The target is a ROK family domain protein from Oscillatoriaceae: MASGPYIAQQVRQSLTEQSQQGEIIRNLVNHQLDNITAQIVSQAANEGDELCQNAIKLAGWAIGVGIGNTANLINPQRFILGGGVTKAGDLFWHQVRQISRQTALPEVDFEIVPAQLGDEAPLWGAVALAETALEN

The starting binder is a nanobody of 118 residues: QVKLEESGGGLVQAGGSLRLSCAASGSTSSISEMGWFRQAPGKEREFVADIYLSSGSTYYADSVKGRFTIYRDNYKNTVYLQMNSLKPEDTAVYYCNAAREYKVKRYWGQGTQVTVSS

A model of the two together, with the target as the first chain:
């Protein structure tokens, strides 16, 4: 599962293994790697940190493939994506939508929306006939 | 609902430049991104470039990075694709496309032919 804590963990692991990379994110957290969050990874990526950009692209790719394959199987109207991963910024959301569209059949159409409850739960749901339950 | 009108395609020699334009009209208030795909004969349609209209953030396929630039006008209803250092493998029909916020399905233009001769 690609989530906000997972993105932060992957970046922390990469920084530990590659001491010559991630200068922007190291400075943003004052070299306290335990303070890294998905939001801080996104901020560093926007400032040009390539390690953070790649971490976000990989997470978005994994989620996008999963969404696209699920859409092909059950043809839902909407996926609801929650948790800390939703704070990974425009690069993440672009990657998720791009990869899900590339993976899904052209005839399948759906939305990918952030959960209304913010970071309370990571989820992705498929609803063919439950629009009133998901539209609020 | 949304109409996309492309222009600027044509024949150009390798190393040359072209600028494609795409104007969106109709129900455009919720359009959140616009971009370009291309399709060469016998191949699948492939992503070229994308821009988010509010933030201006841009994304490019690796094959065009550094040579192509997507940008928008001040009113965010027209996007452009500046194509420099063109190669014969860039020959394709270029399709403008747009998406509404949160939707993965895109509106498509009719396409404009770009032909790069060696």
């Amino acid at each position: 599962m690609a989530s906000g804590p997972y993105i932060a963990q992957q970046v922390r692991q990469s920084l530990t293994e590659q001491s010559q990379q991630g200068e922007i994110i190291r400075n943003l957290v004052n070299h306290q790697l335990d303070n890294i969050t998905a939001q801080i990874v996104s901020q560093a990526a926007n400032e040009g940190d390539e390690l953070c950009q790649n971490a976000i692209k990989l997470a978005g790719w994994a989620i996008g493939v999963g969404i696209g394959n699920t859409a092909n199987l059950i043809n839902p109207q909407r996926f609801i994506l929650g948790g800390g991963v939703t704070k990974a910024g425009d690069l993440f959301w672009h990657q998720v939508r791009q990869i899900s569209r590339q993976t899904a059949l052209p005839e399948v159409d759906f939305e990918i929306v952030p959960a209304q409850l913010g970071d309370e739960a990571p989820l992705w749901g498929a609803v063919a006939l439950a629009e009133t339950a998901l539209e609020n | 609902q949304v109409k996309l009108e492309e222009s600027g395609g044509g024949l150009v020699q390798a190393g040359g430049s072209l600028r494609l334009s795409c104007a969106a009209s109709g129900s455009t208030s919720s359009i959140s991104e616009m971009g370009w795909f291309r399709q060469a004969p016998g191949k699948e349609r492939e992503f070229v470039a994308d821009i988010y209209l509010s933030s201006g953030s841009t994304y490019y396929a690796d094959s065009v990075k550094g040579r192509f630039t997507i940008y928008r006008d001040n009113y965010k209803n027209t996007v452009y694709l500046q194509m420099n250092s063109l190669k014969p493998e860039d020959t394709a029909v270029y399709y403008c496309n747009a998406a509404r916020e949160y939707k993965v399905k895109r509106y498509w233009g009719q396409g404009t032919q770009v032909t790069v001769s060696s």

Residues are numbered sequentially along each chain, without an antibody numbering scheme. All structures and outcomes here are computed predictions, not measurements.

The site on the target combines a helical surface, carrying D90, L91, H94, R97, Q98 and R101, with a stretch from D109 to P114 that runs from a loop into a strand. The binder's CDR1, CDR2 and framework F47 meet the helical surface, while its CDR3 lies along the stretch. Each variant is compared with the baseline, the best design so far.

If you make K103I in the starting binder, predicted binding goes down. In CDR3, K103 forms a salt bridge with the target's D109 and rests against E111, whereas the variant has no reliable pose. A branched, greasy side chain may sit poorly beside two acids.

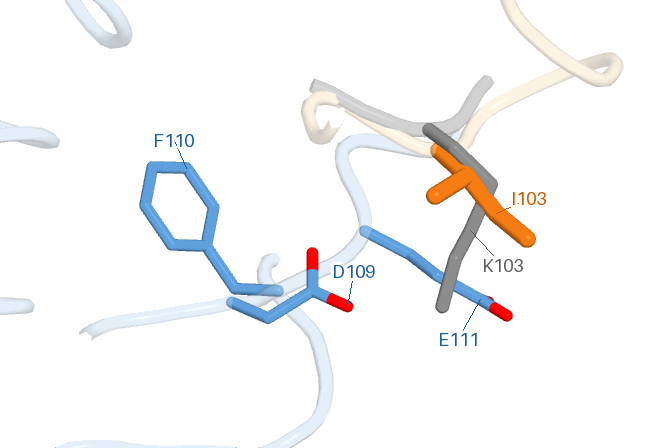
K103I near target D109, F110 and E111, with the old side chain gray, the new one orange and target residues blue. Dashes in these pictures mark polar contacts in a single prediction; a bond that most other predictions lack is treated as absent in the text.

For the K103F and V104F variant, we'd expect weaker binding than the baseline's. Besides giving up the lysine, it enlarges V104, which nestles against target F110 and I112 and makes a backbone hydrogen bond with F110. The model cannot place this variant with confidence. Two rings may crowd the strand, though their effects cannot be separated.

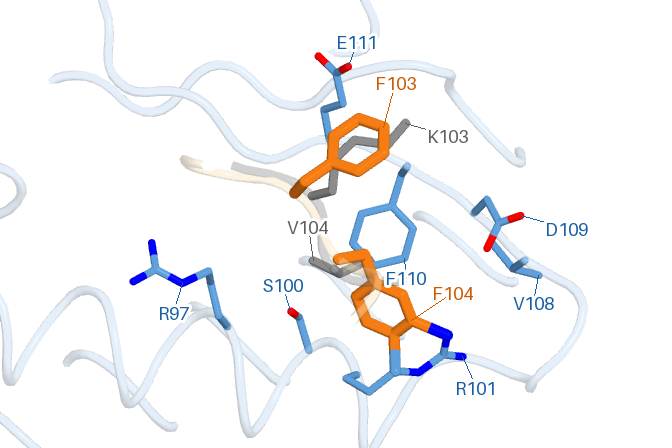
K103F and V104F among target R97, R101, D109, F110 and E111.

Together, S32D and E33I in CDR1 are predicted to be strongly favorable for binding. The salt bridge to target R97 passes from E33 to D32, where serine had no steady contact, and I33 only grazes H94 and R97. The backbones of binder R100 and K103 also gain hydrogen bonds to R97. Moving the acid may hold that arginine where CDR3 can reach it. Both substitutions enter the baseline.

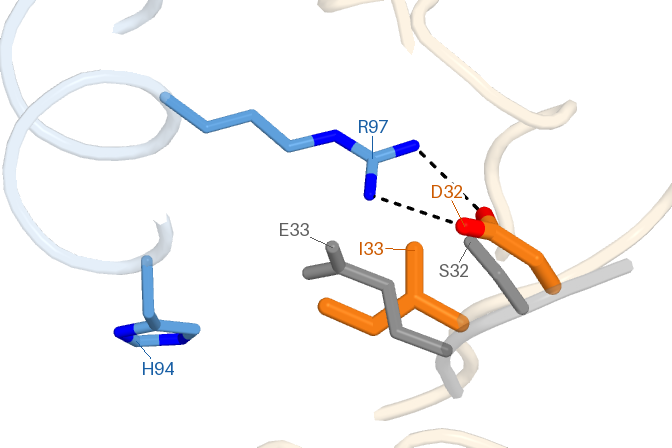
S32D and E33I beside target H94 and R97.

With D50G and Y52L in CDR2, the binder's modelled hold loosens sharply. In the baseline, D50 hydrogen-bonds to target H94 and Y52 leans on the same histidine. The variant finds no dependable pose, perhaps because H94 loses two partners at once.

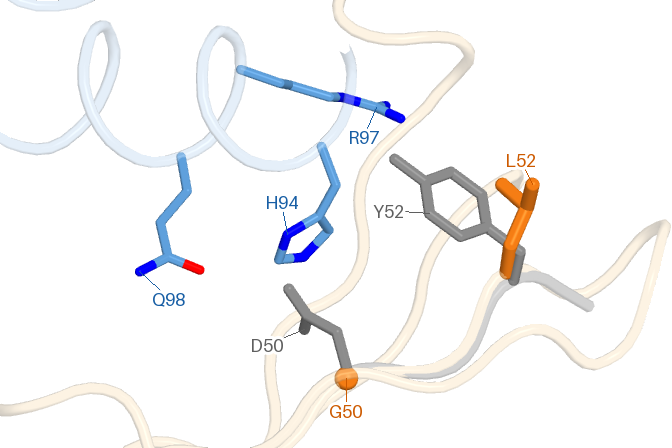
D50G and Y52L laid onto the earlier design's pose, with target H94, R97 and Q98.

If you make S57D and Y59D, predicted binding falls steeply. S57 only brushes target D90, but Y59 covers D90, L91 and H94 and hydrogen-bonds to the D90 backbone. No convincing pose remains. Plausibly, the new acids repel D90 while the missing ring leaves the helix uncovered.

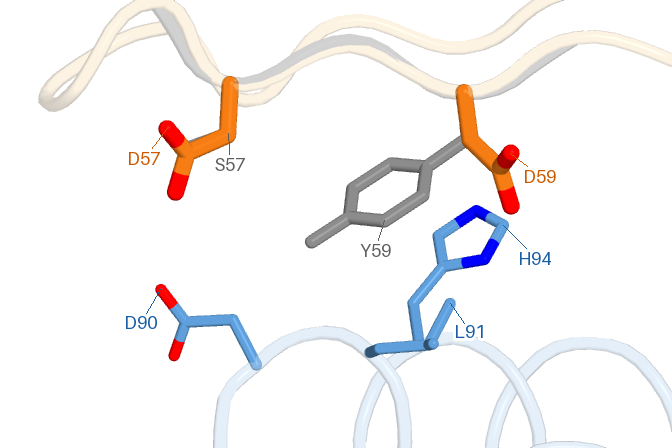
S57D and Y59D laid onto the earlier design's pose, with target D90, L91 and H94.

For the Y59F and K103S variant, we'd expect stronger binding than the baseline's. F59 loses the tyrosine's hydrogen bond but still covers target D90, L91 and H94. Nearby, binder S55 and S57 gain hydrogen bonds to D90, and S57 settles against it.

In CDR3, S103 keeps the backbone bond to target R97 but gives up the lysine's contacts with D109 and E111. Binder K105 also loses its backbone bond to D109, and Y102 its contact with E111. Evidently neither the tyrosine hydroxyl nor the lysine salt bridge is essential, although we cannot say which substitution brings the gain. Both are carried forward.

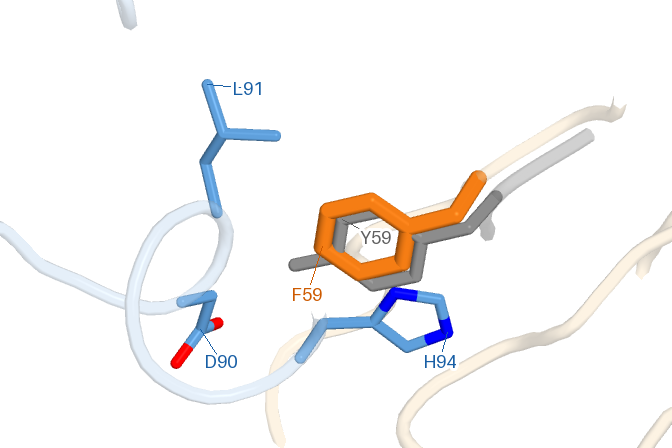
Y59F against target D90, L91 and H94.

F59S is predicted to be highly unfavorable for binding. Serine is too small to replace a ring spanning target D90, L91 and H94, and the pose becomes uncertain. This lone substitution suggests that covering that patch matters a great deal.

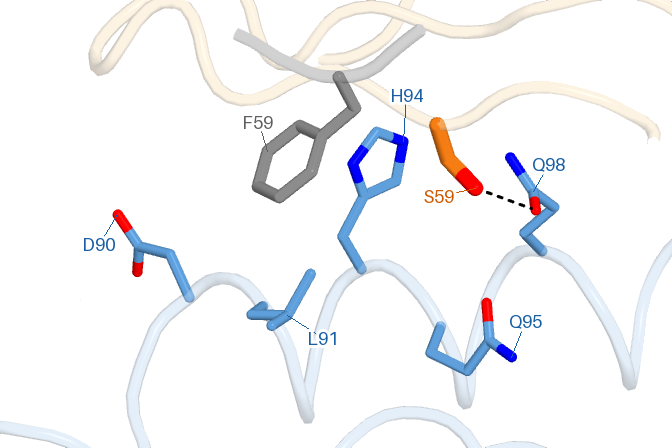
F59S with target D90, L91, H94, Q95 and Q98.

With S103F, the modelled hold is much looser. The backbone bond to target R97 survives, the new ring touches E111, and binder V104 gains contact with R97. These added contacts do not explain the loss. As with isoleucine, a bulky hydrophobic group may be unwelcome in these acidic surroundings.

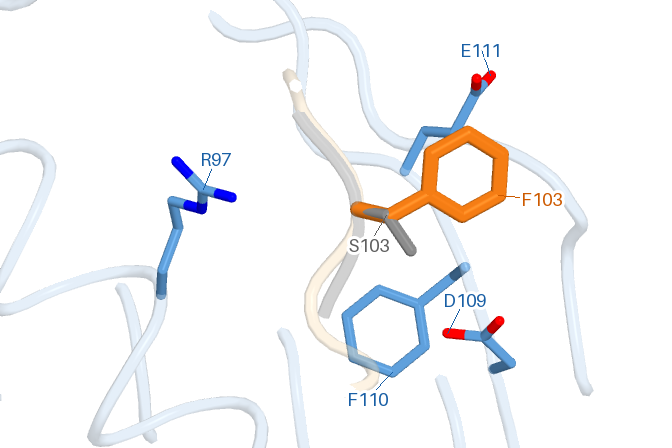
S103F near target R97, D109, F110 and E111.

If you make Y102M in CDR3, predicted binding drops a long way. Y102 lies over target V113 and P114 and makes a backbone hydrogen bond with I112. Methionine keeps that bond and touches I112 and V113, but no longer P114. A flexible chain may be a poor stand-in for a flat, rigid ring.

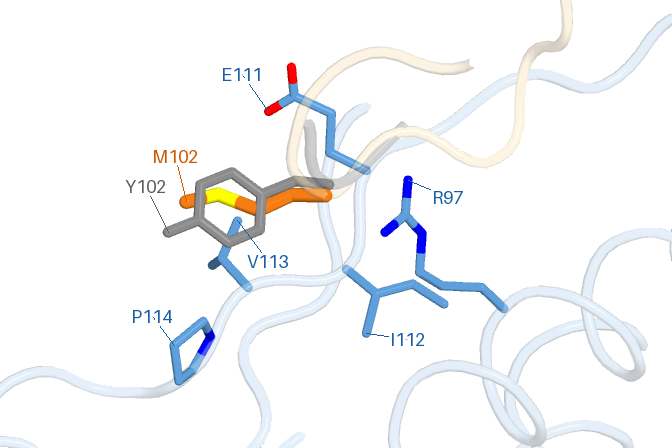
Y102M along target E111, I112, V113 and P114.

For the Y52D and S103G variant, we'd expect far weaker binding than the baseline's. Y52 had rested on target H94 and S103 had bonded through its backbone to R97, but now no pose is trustworthy. An acid at 52 could repel target D90, and glycine could make CDR3 too floppy; either or both may be responsible.

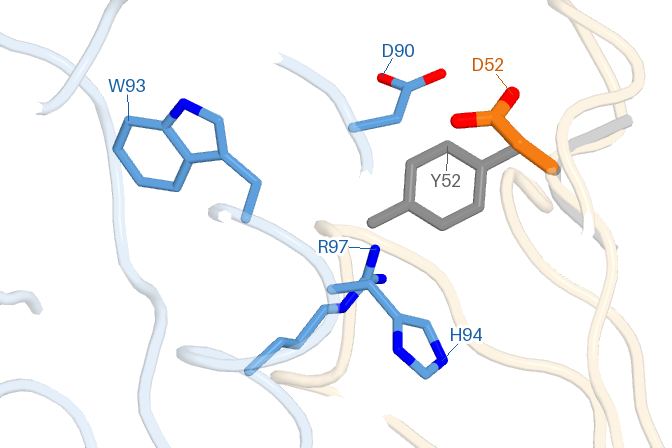
Y52D laid onto the earlier design's pose, with target D90, W93, H94 and R97.

Y102V is predicted to be unfavorable for binding. Valine keeps the backbone bond to target I112 and touches E111 and V113 in place of V113 and P114. Binder R100 trades its backbone bond to R97 for a salt bridge with E111, and the backbone of binder E101 bonds to R97 instead. Meanwhile D32 loses its salt bridge and S57 its packing against target D90. Removing the ring seems to unsettle contacts well beyond position 102.

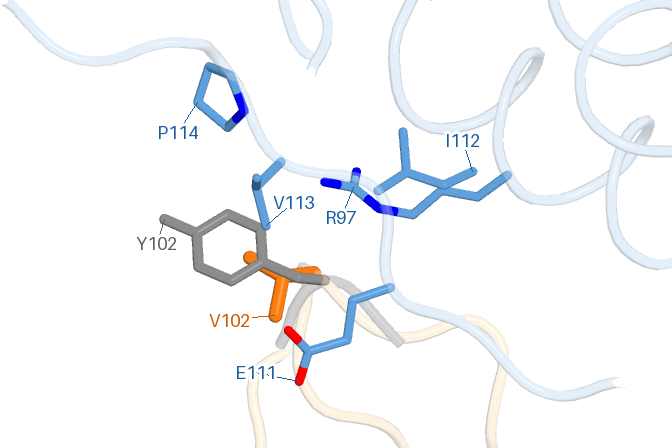
Y102V with target R97, E111, I112, V113 and P114.

With Y52L alone, the modelled hold tightens. Where tyrosine leaned on target H94, leucine sits against D90. That shift does not obviously explain the gain, though the smaller side chain may fit the helix more comfortably. The result also points to D50G as the likelier cause of the earlier paired loss, with the caveat that the baseline has since changed. L52 joins the baseline.

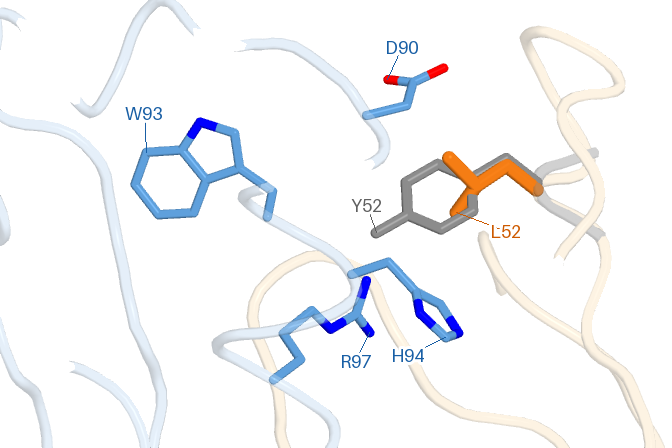
Y52L beside target D90, W93, H94 and R97.

If you make F59P and S103P, predicted binding falls dramatically. The baseline has a ring over target D90, L91 and H94 and a backbone bond from 103 to R97; the variant has no settled pose. Proline cannot supply the same cover at 59, and its constrained backbone could distort either binder segment.

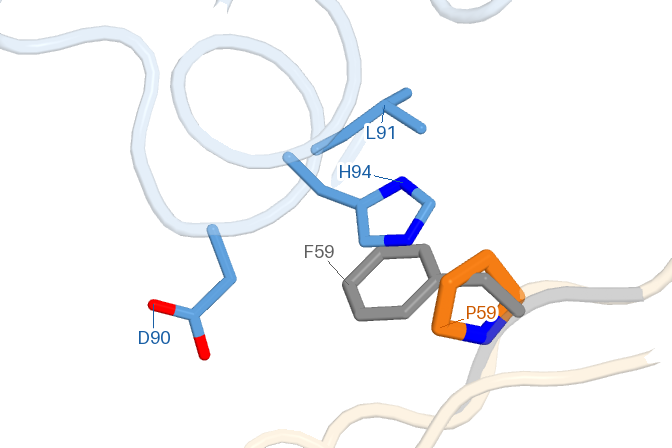
F59P laid onto the earlier design's pose, with target D90, L91 and H94.

For the Y102H variant, we'd expect binding on par with the baseline's. Histidine keeps the backbone bond to target I112 and touches E111 and V113, but not P114. Valine has those same contacts and fares worse, so a flat ring probably matters more than reaching P114. The baseline keeps Y102.

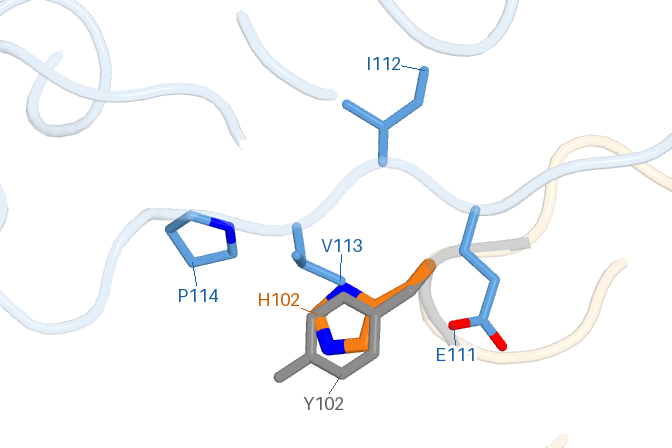
Y102H along target E111, I112, V113 and P114.

V104E is predicted to be unfavorable for binding. Valine fits among target R101, D109, F110 and I112. Glutamate retains the contacts with F110 and I112, including the backbone bond to F110, and adds a salt bridge to R97 and a backbone bond to R101, which binder R106 now also touches. The cost of putting a charge against hydrophobic residues, close to D109, may outweigh these additions.

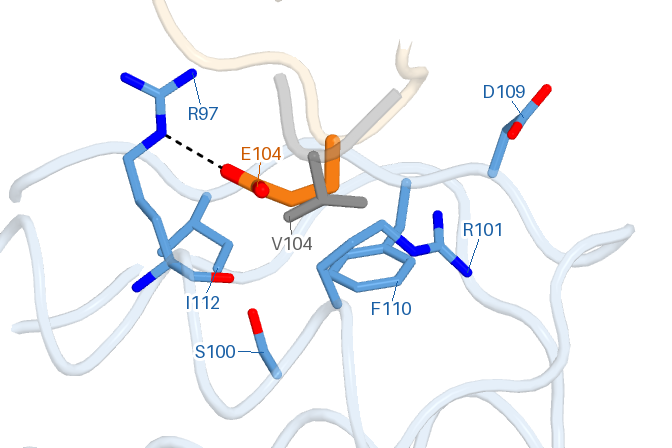
V104E among target R97, S100, R101, D109, F110 and I112.

The best design carries S32D, E33I, Y52L, Y59F and K103S. It is predicted to bind far better than the start, with moderate confidence in the modelled interface.

Its sequence is: QVKLEESGGGLVQAGGSLRLSCAASGSTSSIDIMGWFRQAPGKEREFVADILLSSGSTFYADSVKGRFTIYRDNYKNTVYLQMNSLKPEDTAVYYCNAAREYSVKRYWGQGTQVTVSS

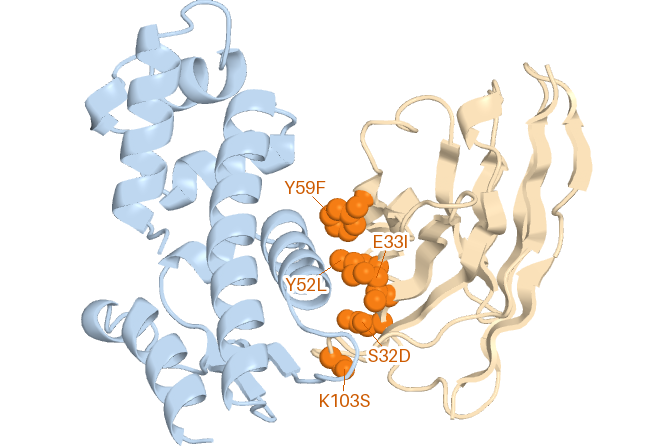
The final complex, with the target pale blue, the binder pale orange and the side chains that differ from the start as orange spheres.

On the helical surface, the predictions favor an aromatic ring at binder position 59 to cover target D90, L91 and H94, and leucine over tyrosine at 52. They favor an acid at 32, tested together with isoleucine at 33, to engage target R97. D50 is probably worth keeping as a partner for H94, as are the serines at 55 and 57 that hydrogen-bond to D90.

Along the target's strand, they favor a CDR3 that pairs its backbone with F110 and I112, with a flat ring at 102, a small polar serine at 103 and a compact hydrophobic valine at 104. The changes to avoid are shrinking 59, removing the ring at 102, placing bulky hydrophobic groups at 103 and charging 104. Acids near target D90, and glycine or proline at contact positions, also look risky, though these appear only in paired substitutions.